# Stepping through a nanobody design for a bacterial CRM domain-containing protein

The target is a bacterial CRM domain-containing protein: MTLNKAQLKTLKQLSHHLEPIILMGGKGLTEAVHKEIDLALDSHELIKIKLSSKEKAEKELLAETICKKHDATLIAQIGHVITIYRKSQKPSDSEGA

The starting nanobody, numbered sequentially along its chain, is: QVQLVESGGGLVQAGGSLRLSCAASGFTGSIYRMHWYRQAPGKEREWVAAIKWKDGSTHYADSVKGRFTISRDNAKNTVYLQMNSLKPEDTAVYYCNVVEEGSWGYLEDYWGQGTQVTVSA

All structures and outcomes described here come from computational prediction, and none has been measured.

## Step 1: K54→S and W104→G

Against the target, K54→S in CDR2 together with W104→G in CDR3 makes for a better predicted binder than the starting design. Position 54 has no consistent target contact as either lysine or serine. The tryptophan at 104 only grazes target L23, and the glycine does the same.

The new contacts appear further along CDR3, where binder D109 now rests against target T30 and binder Y110 against target K27. Trading a bulky ring for a flexible glycine may let the loop settle differently, but the swaps come together, so neither can take the credit. Both are kept, and this design becomes the current lead.

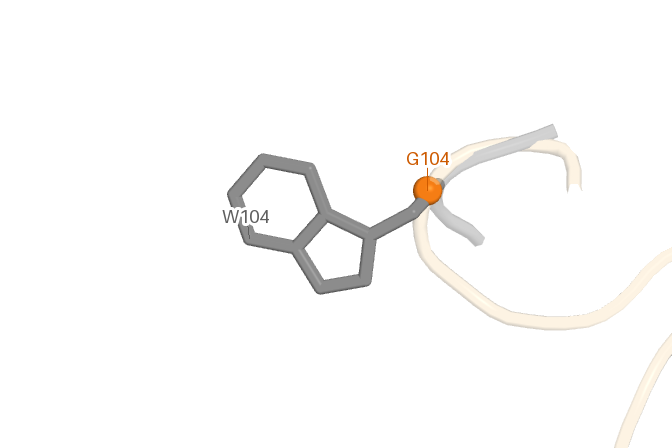
W104→G in close-up, with the old side chain gray and the new one orange; target residues are blue in these views, though none is near enough to appear here. Here and below, any dashes link polar atoms that lie close in one sampled model; the text follows the consensus of the predictions, so the two can differ.

## Step 2: K52→R

K52→R, in CDR2, likely favors complex formation relative to the current lead. Both side chains are positively charged, and neither holds a steady contact with the target. The packing that appeared in step 1, binder D109 on target T30 and binder Y110 on target K27, is actually lost, so the contacts do not explain the gain. R52 joins S54 and G104 in the current lead.

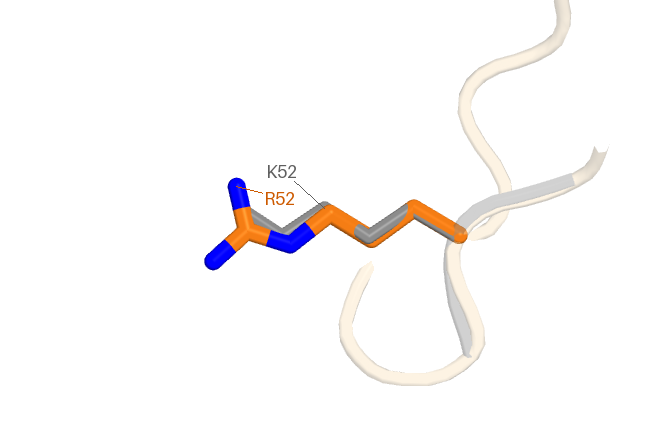
K52→R in close-up, with no target residue near enough to be drawn.

## Step 3: R33→K and Y106→L

The modeling suggests that R33→K in CDR1 with Y106→L in CDR3 greatly loosens binding to the target. In the current lead, binder R33 forms a salt bridge with target E36 and lies against both E36 and L39. Binder Y106 packs against target L23, G25 and K50, and hydrogen-bonds to K50.

The variant cannot be placed on the target with confidence. Lysine keeps the charge but lacks arginine's broad, flat guanidinium group, while leucine has neither an aromatic ring nor a hydroxyl. Either loss could matter, and both swaps are dropped.

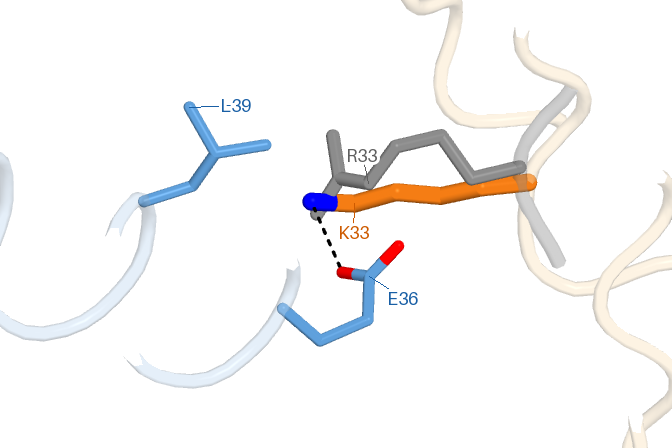
R33→K in close-up, with target E36 and L39.

## Step 4: R33→E and L107→Q

Scoring R33→E in CDR1 with L107→Q in CDR3 suggests far poorer binding to the target. The first swap puts a negative charge where the binder had paired with acidic target E36. The second alters a residue whose backbone hydrogen-bonds to the backbone of target L23 and G25.

The nanobody now docks differently. Binder Q107 packs and pairs backbones with target K68, and binder E33 sits near another negative charge, target E64. Repulsion from E36 is a plausible reason for leaving the original pose, although the glutamine may contribute too. Neither swap is kept.

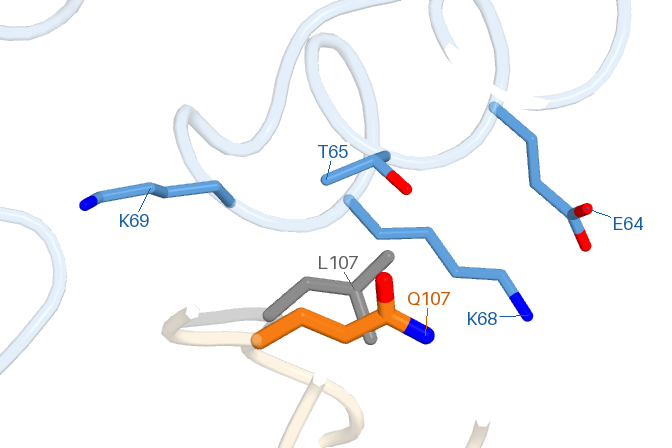
L107→Q with the two models superimposed, showing target E64, T65, K68 and K69.

## Step 5: V99→D

The V99→D mutant should bind the target much less avidly than the current lead. Binder V99, early in CDR3, packs against target E36. An aspartate in that spot would press one carboxylate against another, which probably explains why the nanobody adopts a different pose.

There, binder D99 finds a salt bridge with target K27. An attractive new contact can thus come with a much weaker prediction when it replaces the original arrangement. V99 stays.

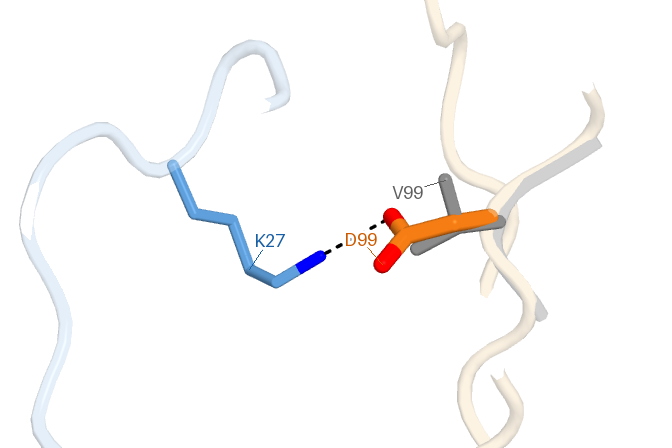
V99→D with the two models superimposed, showing target K27.

## Step 6: Y110→N

In predicted binding, the Y110→N variant underperforms the current lead. Binder Y110, at the end of CDR3, only brushes target K27, whereas the asparagine makes a hydrogen bond to it.

The contacts alone would suggest a gain. One possible explanation is that a hydrogen bond at the edge of an interface earns little, since water can supply one as well, while the large ring may help support the loop. Y110 is retained.

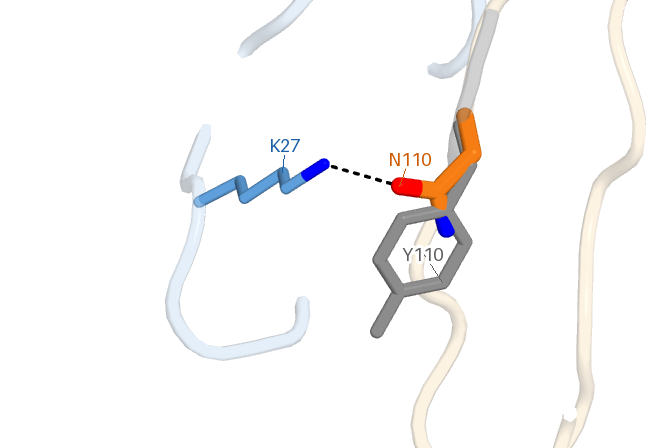
Y110→N in close-up, with target K27.

## Step 7: Y32→N

Against the target, Y32→N makes for a worse binder in the prediction. Binder Y32, in CDR1, lies against target E36, and the shorter asparagine hardly reaches it. A glutamate offers a stretch of hydrocarbon as well as a charge, and the tyrosine ring probably helps by covering that surface. The current lead keeps Y32.

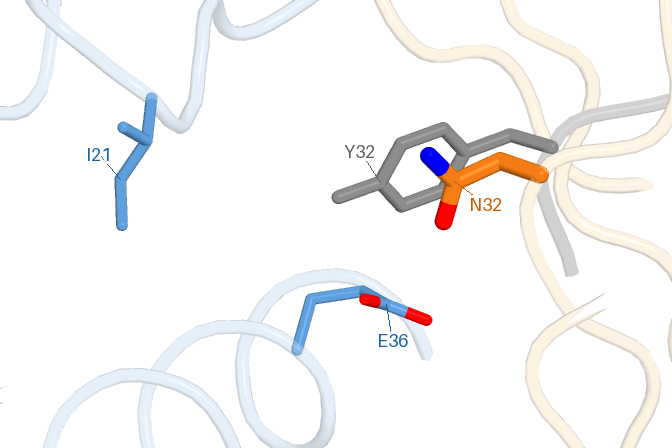
Y32→N in close-up, with target I21 and E36.

## Step 8: Y106→F

Y106→F, in CDR3, likely disfavors complex formation by a wide margin. This is a clean comparison, because phenylalanine is tyrosine without its hydroxyl. The ring still packs against target L23, G25 and K50, but the hydrogen bond to K50 is gone.

That bond therefore appears to be worth a great deal in this pose, perhaps because it gives the lysine's charged tip a polar partner beside the ring. Set against step 6, it shows how much the value of a hydrogen bond can depend on its surroundings. Y106 stays.

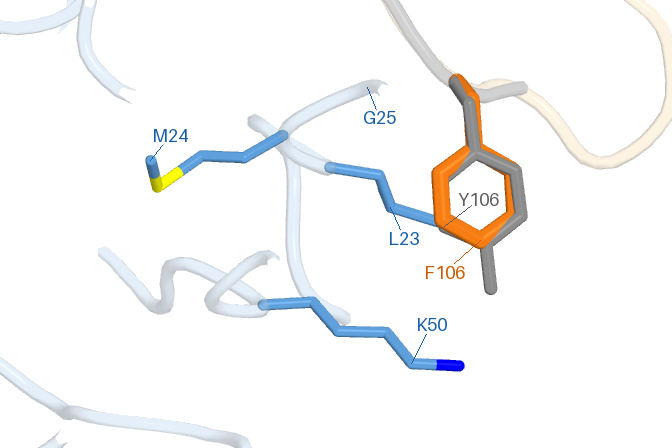
Y106→F in close-up, with target L23, M24, G25 and K50.

## Step 9: D109→S

The modeling suggests that D109→S, versus the current lead, sharply loosens binding to the target. Binder D109, in CDR3, makes a backbone hydrogen bond with target K27, hydrogen-bonds to T30 and packs against A32, at the start of a target helix.

With serine, no reliable pose emerges. Serine can also hydrogen-bond, but it is shorter and uncharged. Carboxylates are well suited to the amino end of a helix, which may be part of why aspartate fits here. The swap is discarded.

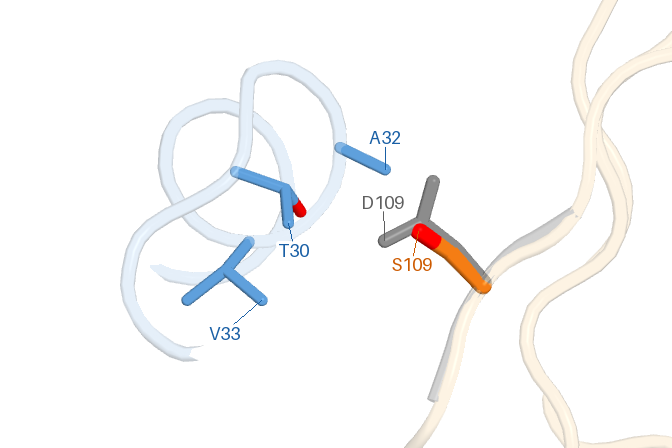
D109→S with the two models superimposed, showing target T30, A32 and V33.

## Step 10: Y106→R

Scoring Y106→R suggests roughly unchanged binding to the target. The tyrosine's packing on target L23, G25 and K50 disappears, along with its hydrogen bond, and the arginine makes no lasting contact of its own.

The contacts do not explain why this costs so little when phenylalanine costs so much. The pose shifts, however, so the result is not evidence that arginine suits the tyrosine's site. With no gain on offer, the current lead keeps Y106.

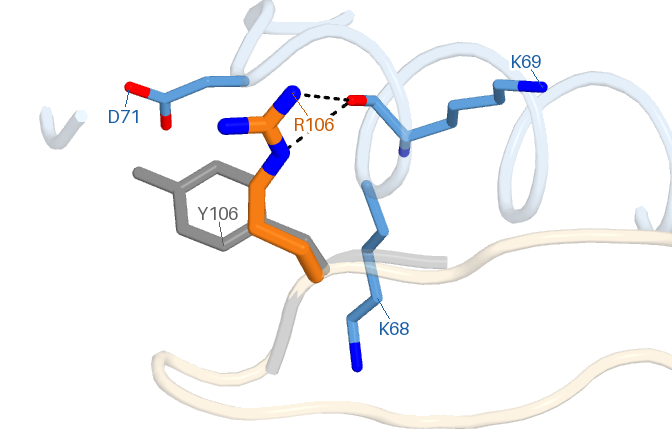
Y106→R with the two models superimposed, showing target K68, K69 and D71.

## Step 11: N97→F and E108→L

The mutant carrying N97→F and E108→L, both in CDR3, should bind the target far less avidly than the current lead. Binder N97 makes only glancing contact with target A32. Binder E108 packs on target G25 and hydrogen-bonds to the backbone of G26 and K27.

The variant has no trustworthy placement on the target. A leucine side chain cannot accept hydrogen bonds from that loop, and a phenylalanine may crowd the space beside A32. The two effects cannot be separated, and neither swap goes forward.

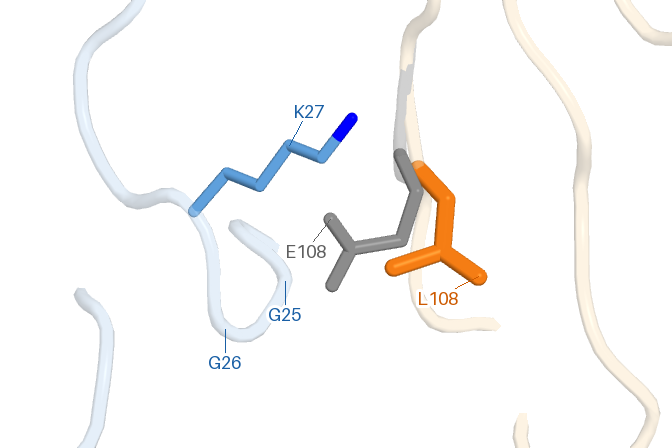
E108→L with the two models superimposed, showing target G25, G26 and K27.

## Step 12: R33→V and G104→Q

With R33→V in CDR1 and G104→Q in CDR3, predicted binding falls far short of the current lead. Valine cannot reproduce the arginine's salt bridge with target E36, and the packing on E36 and L39 goes too. Binder Q104 loses even the glycine's faint contact with target L23. The nanobody docks differently, with neither new residue steadily engaged.

Every variant lacking R33 has fared much worse, which points to the arginine, although each carries a second swap. R33 and G104 both stay.

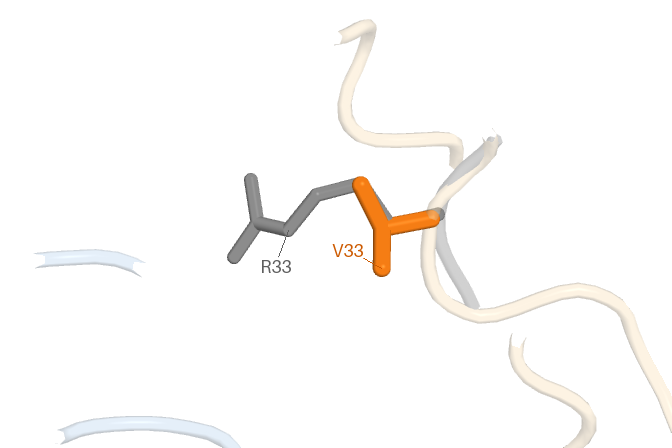
R33→V with the two models superimposed and no target residue near enough to be drawn.

## Step 13: D109→T

Against the target, D109→T is expected to make for a much worse binder. The aspartate's contacts with target K27, T30 and A32 give way to a different pose, in which the threonine just skims target L29 and H34.

Serine and threonine have now each been tried alone, and neither preserves the original arrangement. A small polar group seems insufficient, and the position probably needs the charge or geometry of the carboxylate. D109 remains.

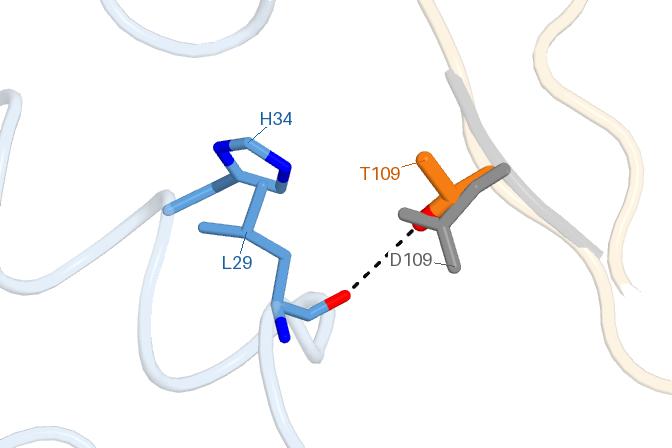
D109→T with the two models superimposed, showing target L29 and H34.

## Step 14: Y106→S

Y106→S likely disfavors complex formation, and strongly so. Serine has a hydroxyl but no ring to carry it out to target K50. The hydrogen bond is lost, and firm packing dwindles to light contact with target L23, M24 and G25.

Together with step 8, this suggests that the original pose needs both ring and hydroxyl. Arginine escapes the penalty, but with a shifted pose. The tyrosine is kept.

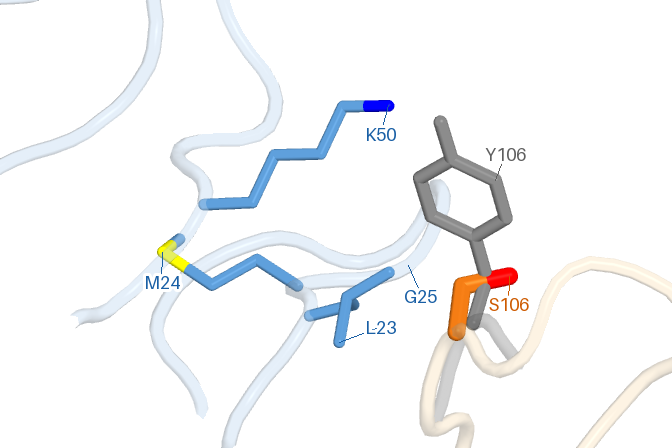
Y106→S in close-up, with target L23, M24, G25 and K50.

## Step 15: L107→F and E108→R

The modeling suggests that the neighboring CDR3 swaps L107→F and E108→R greatly loosen binding to the target. In the current lead, these residues follow the target's glycine-rich loop, with binder L107 pairing backbones with target L23 and G25, and binder E108 hydrogen-bonding to the backbone of G26 and K27.

No dependable pose is found for the variant. Phenylalanine could make the same backbone bonds in principle, but its bulk may disturb the fit. Arginine replaces a hydrogen-bond acceptor with a donor and brings a positive charge toward target K27. Either could be responsible, and both are dropped.

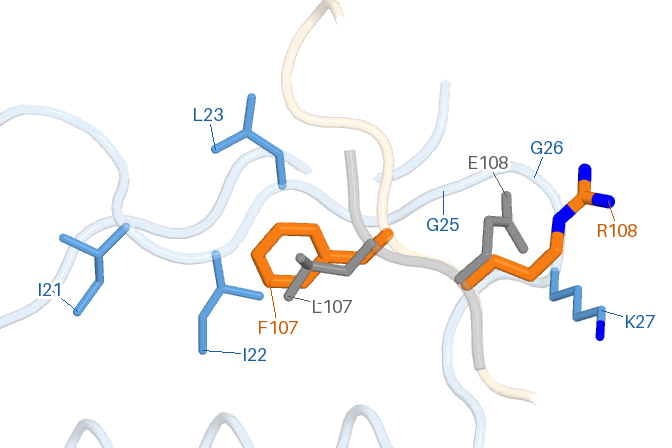
L107→F and E108→R with the two models superimposed, showing target I21, I22, L23, G25, G26 and K27.

## Step 16: E108→D

Scoring E108→D suggests better binding to the target than the current lead achieves. Aspartate keeps the carboxylate on a side chain one carbon shorter. It preserves the hydrogen bonds to the backbone of target G26 and K27 and the packing on G25, and it now packs against K27 as well. Binder Y110 also settles back onto target K27.

The shorter side chain plausibly draws CDR3 closer to the loop and has less flexibility to lose on binding. D108 is carried forward.

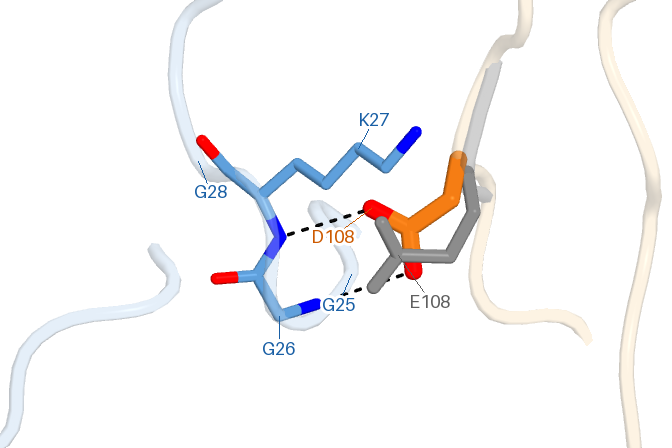
E108→D in close-up, with target G25, G26, K27 and G28.

## The resulting design

The best design overall comes from step 16 and carries K52→R, K54→S, W104→G and E108→D. It is predicted to bind far better than the starting nanobody, and its interface is modeled with confidence.

Its sequence is: QVQLVESGGGLVQAGGSLRLSCAASGFTGSIYRMHWYRQAPGKEREWVAAIRWSDGSTHYADSVKGRFTISRDNAKNTVYLQMNSLKPEDTAVYYCNVVEEGSGGYLDDYWGQGTQVTVSA

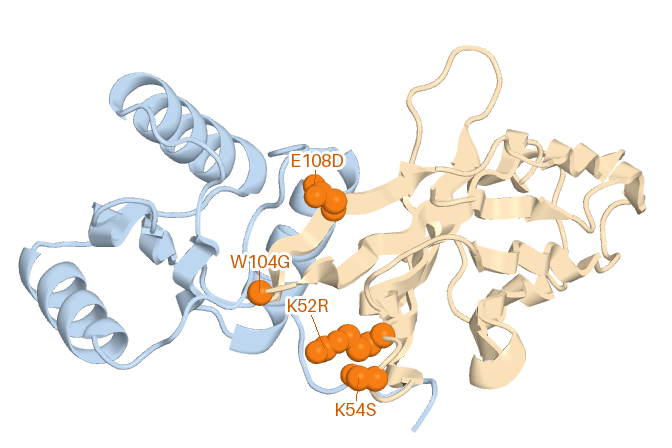
The whole final complex, with the target pale blue, the binder pale orange and the side chains that differ from the start shown as orange spheres.

## What this target wants from a binder

The predictions favor a binder that engages both the target's loop from L23 to T30 and the helix that follows it. Along the loop, CDR3 carries the interface. The favored arrangement has a tyrosine at binder 106 to pack on target L23 and hydrogen-bond to K50, with the backbone of binder L107 paired to target L23 and G25. At binder 108, a carboxylate meets the backbone of target G26 and K27, and aspartate is preferred to glutamate. Another aspartate at 109 sits by target T30 and A32, and a tyrosine at 110 rests on K27.

On the helix, the models center on target E36. Binder Y32 and V99 pack against it, H35 hydrogen-bonds to it, and R33 supplies a salt bridge, though that arginine is never tested alone. Binder H59 joins R33 on target L39. The framework contributes too, with binder Y37, R45 and W111 at target E31 and W47 at target K35, but these positions, like H35 and H59, are never varied.

The predictions argue against placing an acidic side chain beside target E36, shrinking the binder's tyrosines at 32, 106 or 110 to small polar residues, removing the hydroxyl of Y106, or trading D109 for serine or threonine. Variants that lose the carboxylate at 108 also fare poorly, though always alongside another swap. The computed gains come from binder positions 52, 54 and 104, which have little or no target contact, and from shortening an existing contact residue while keeping its chemistry.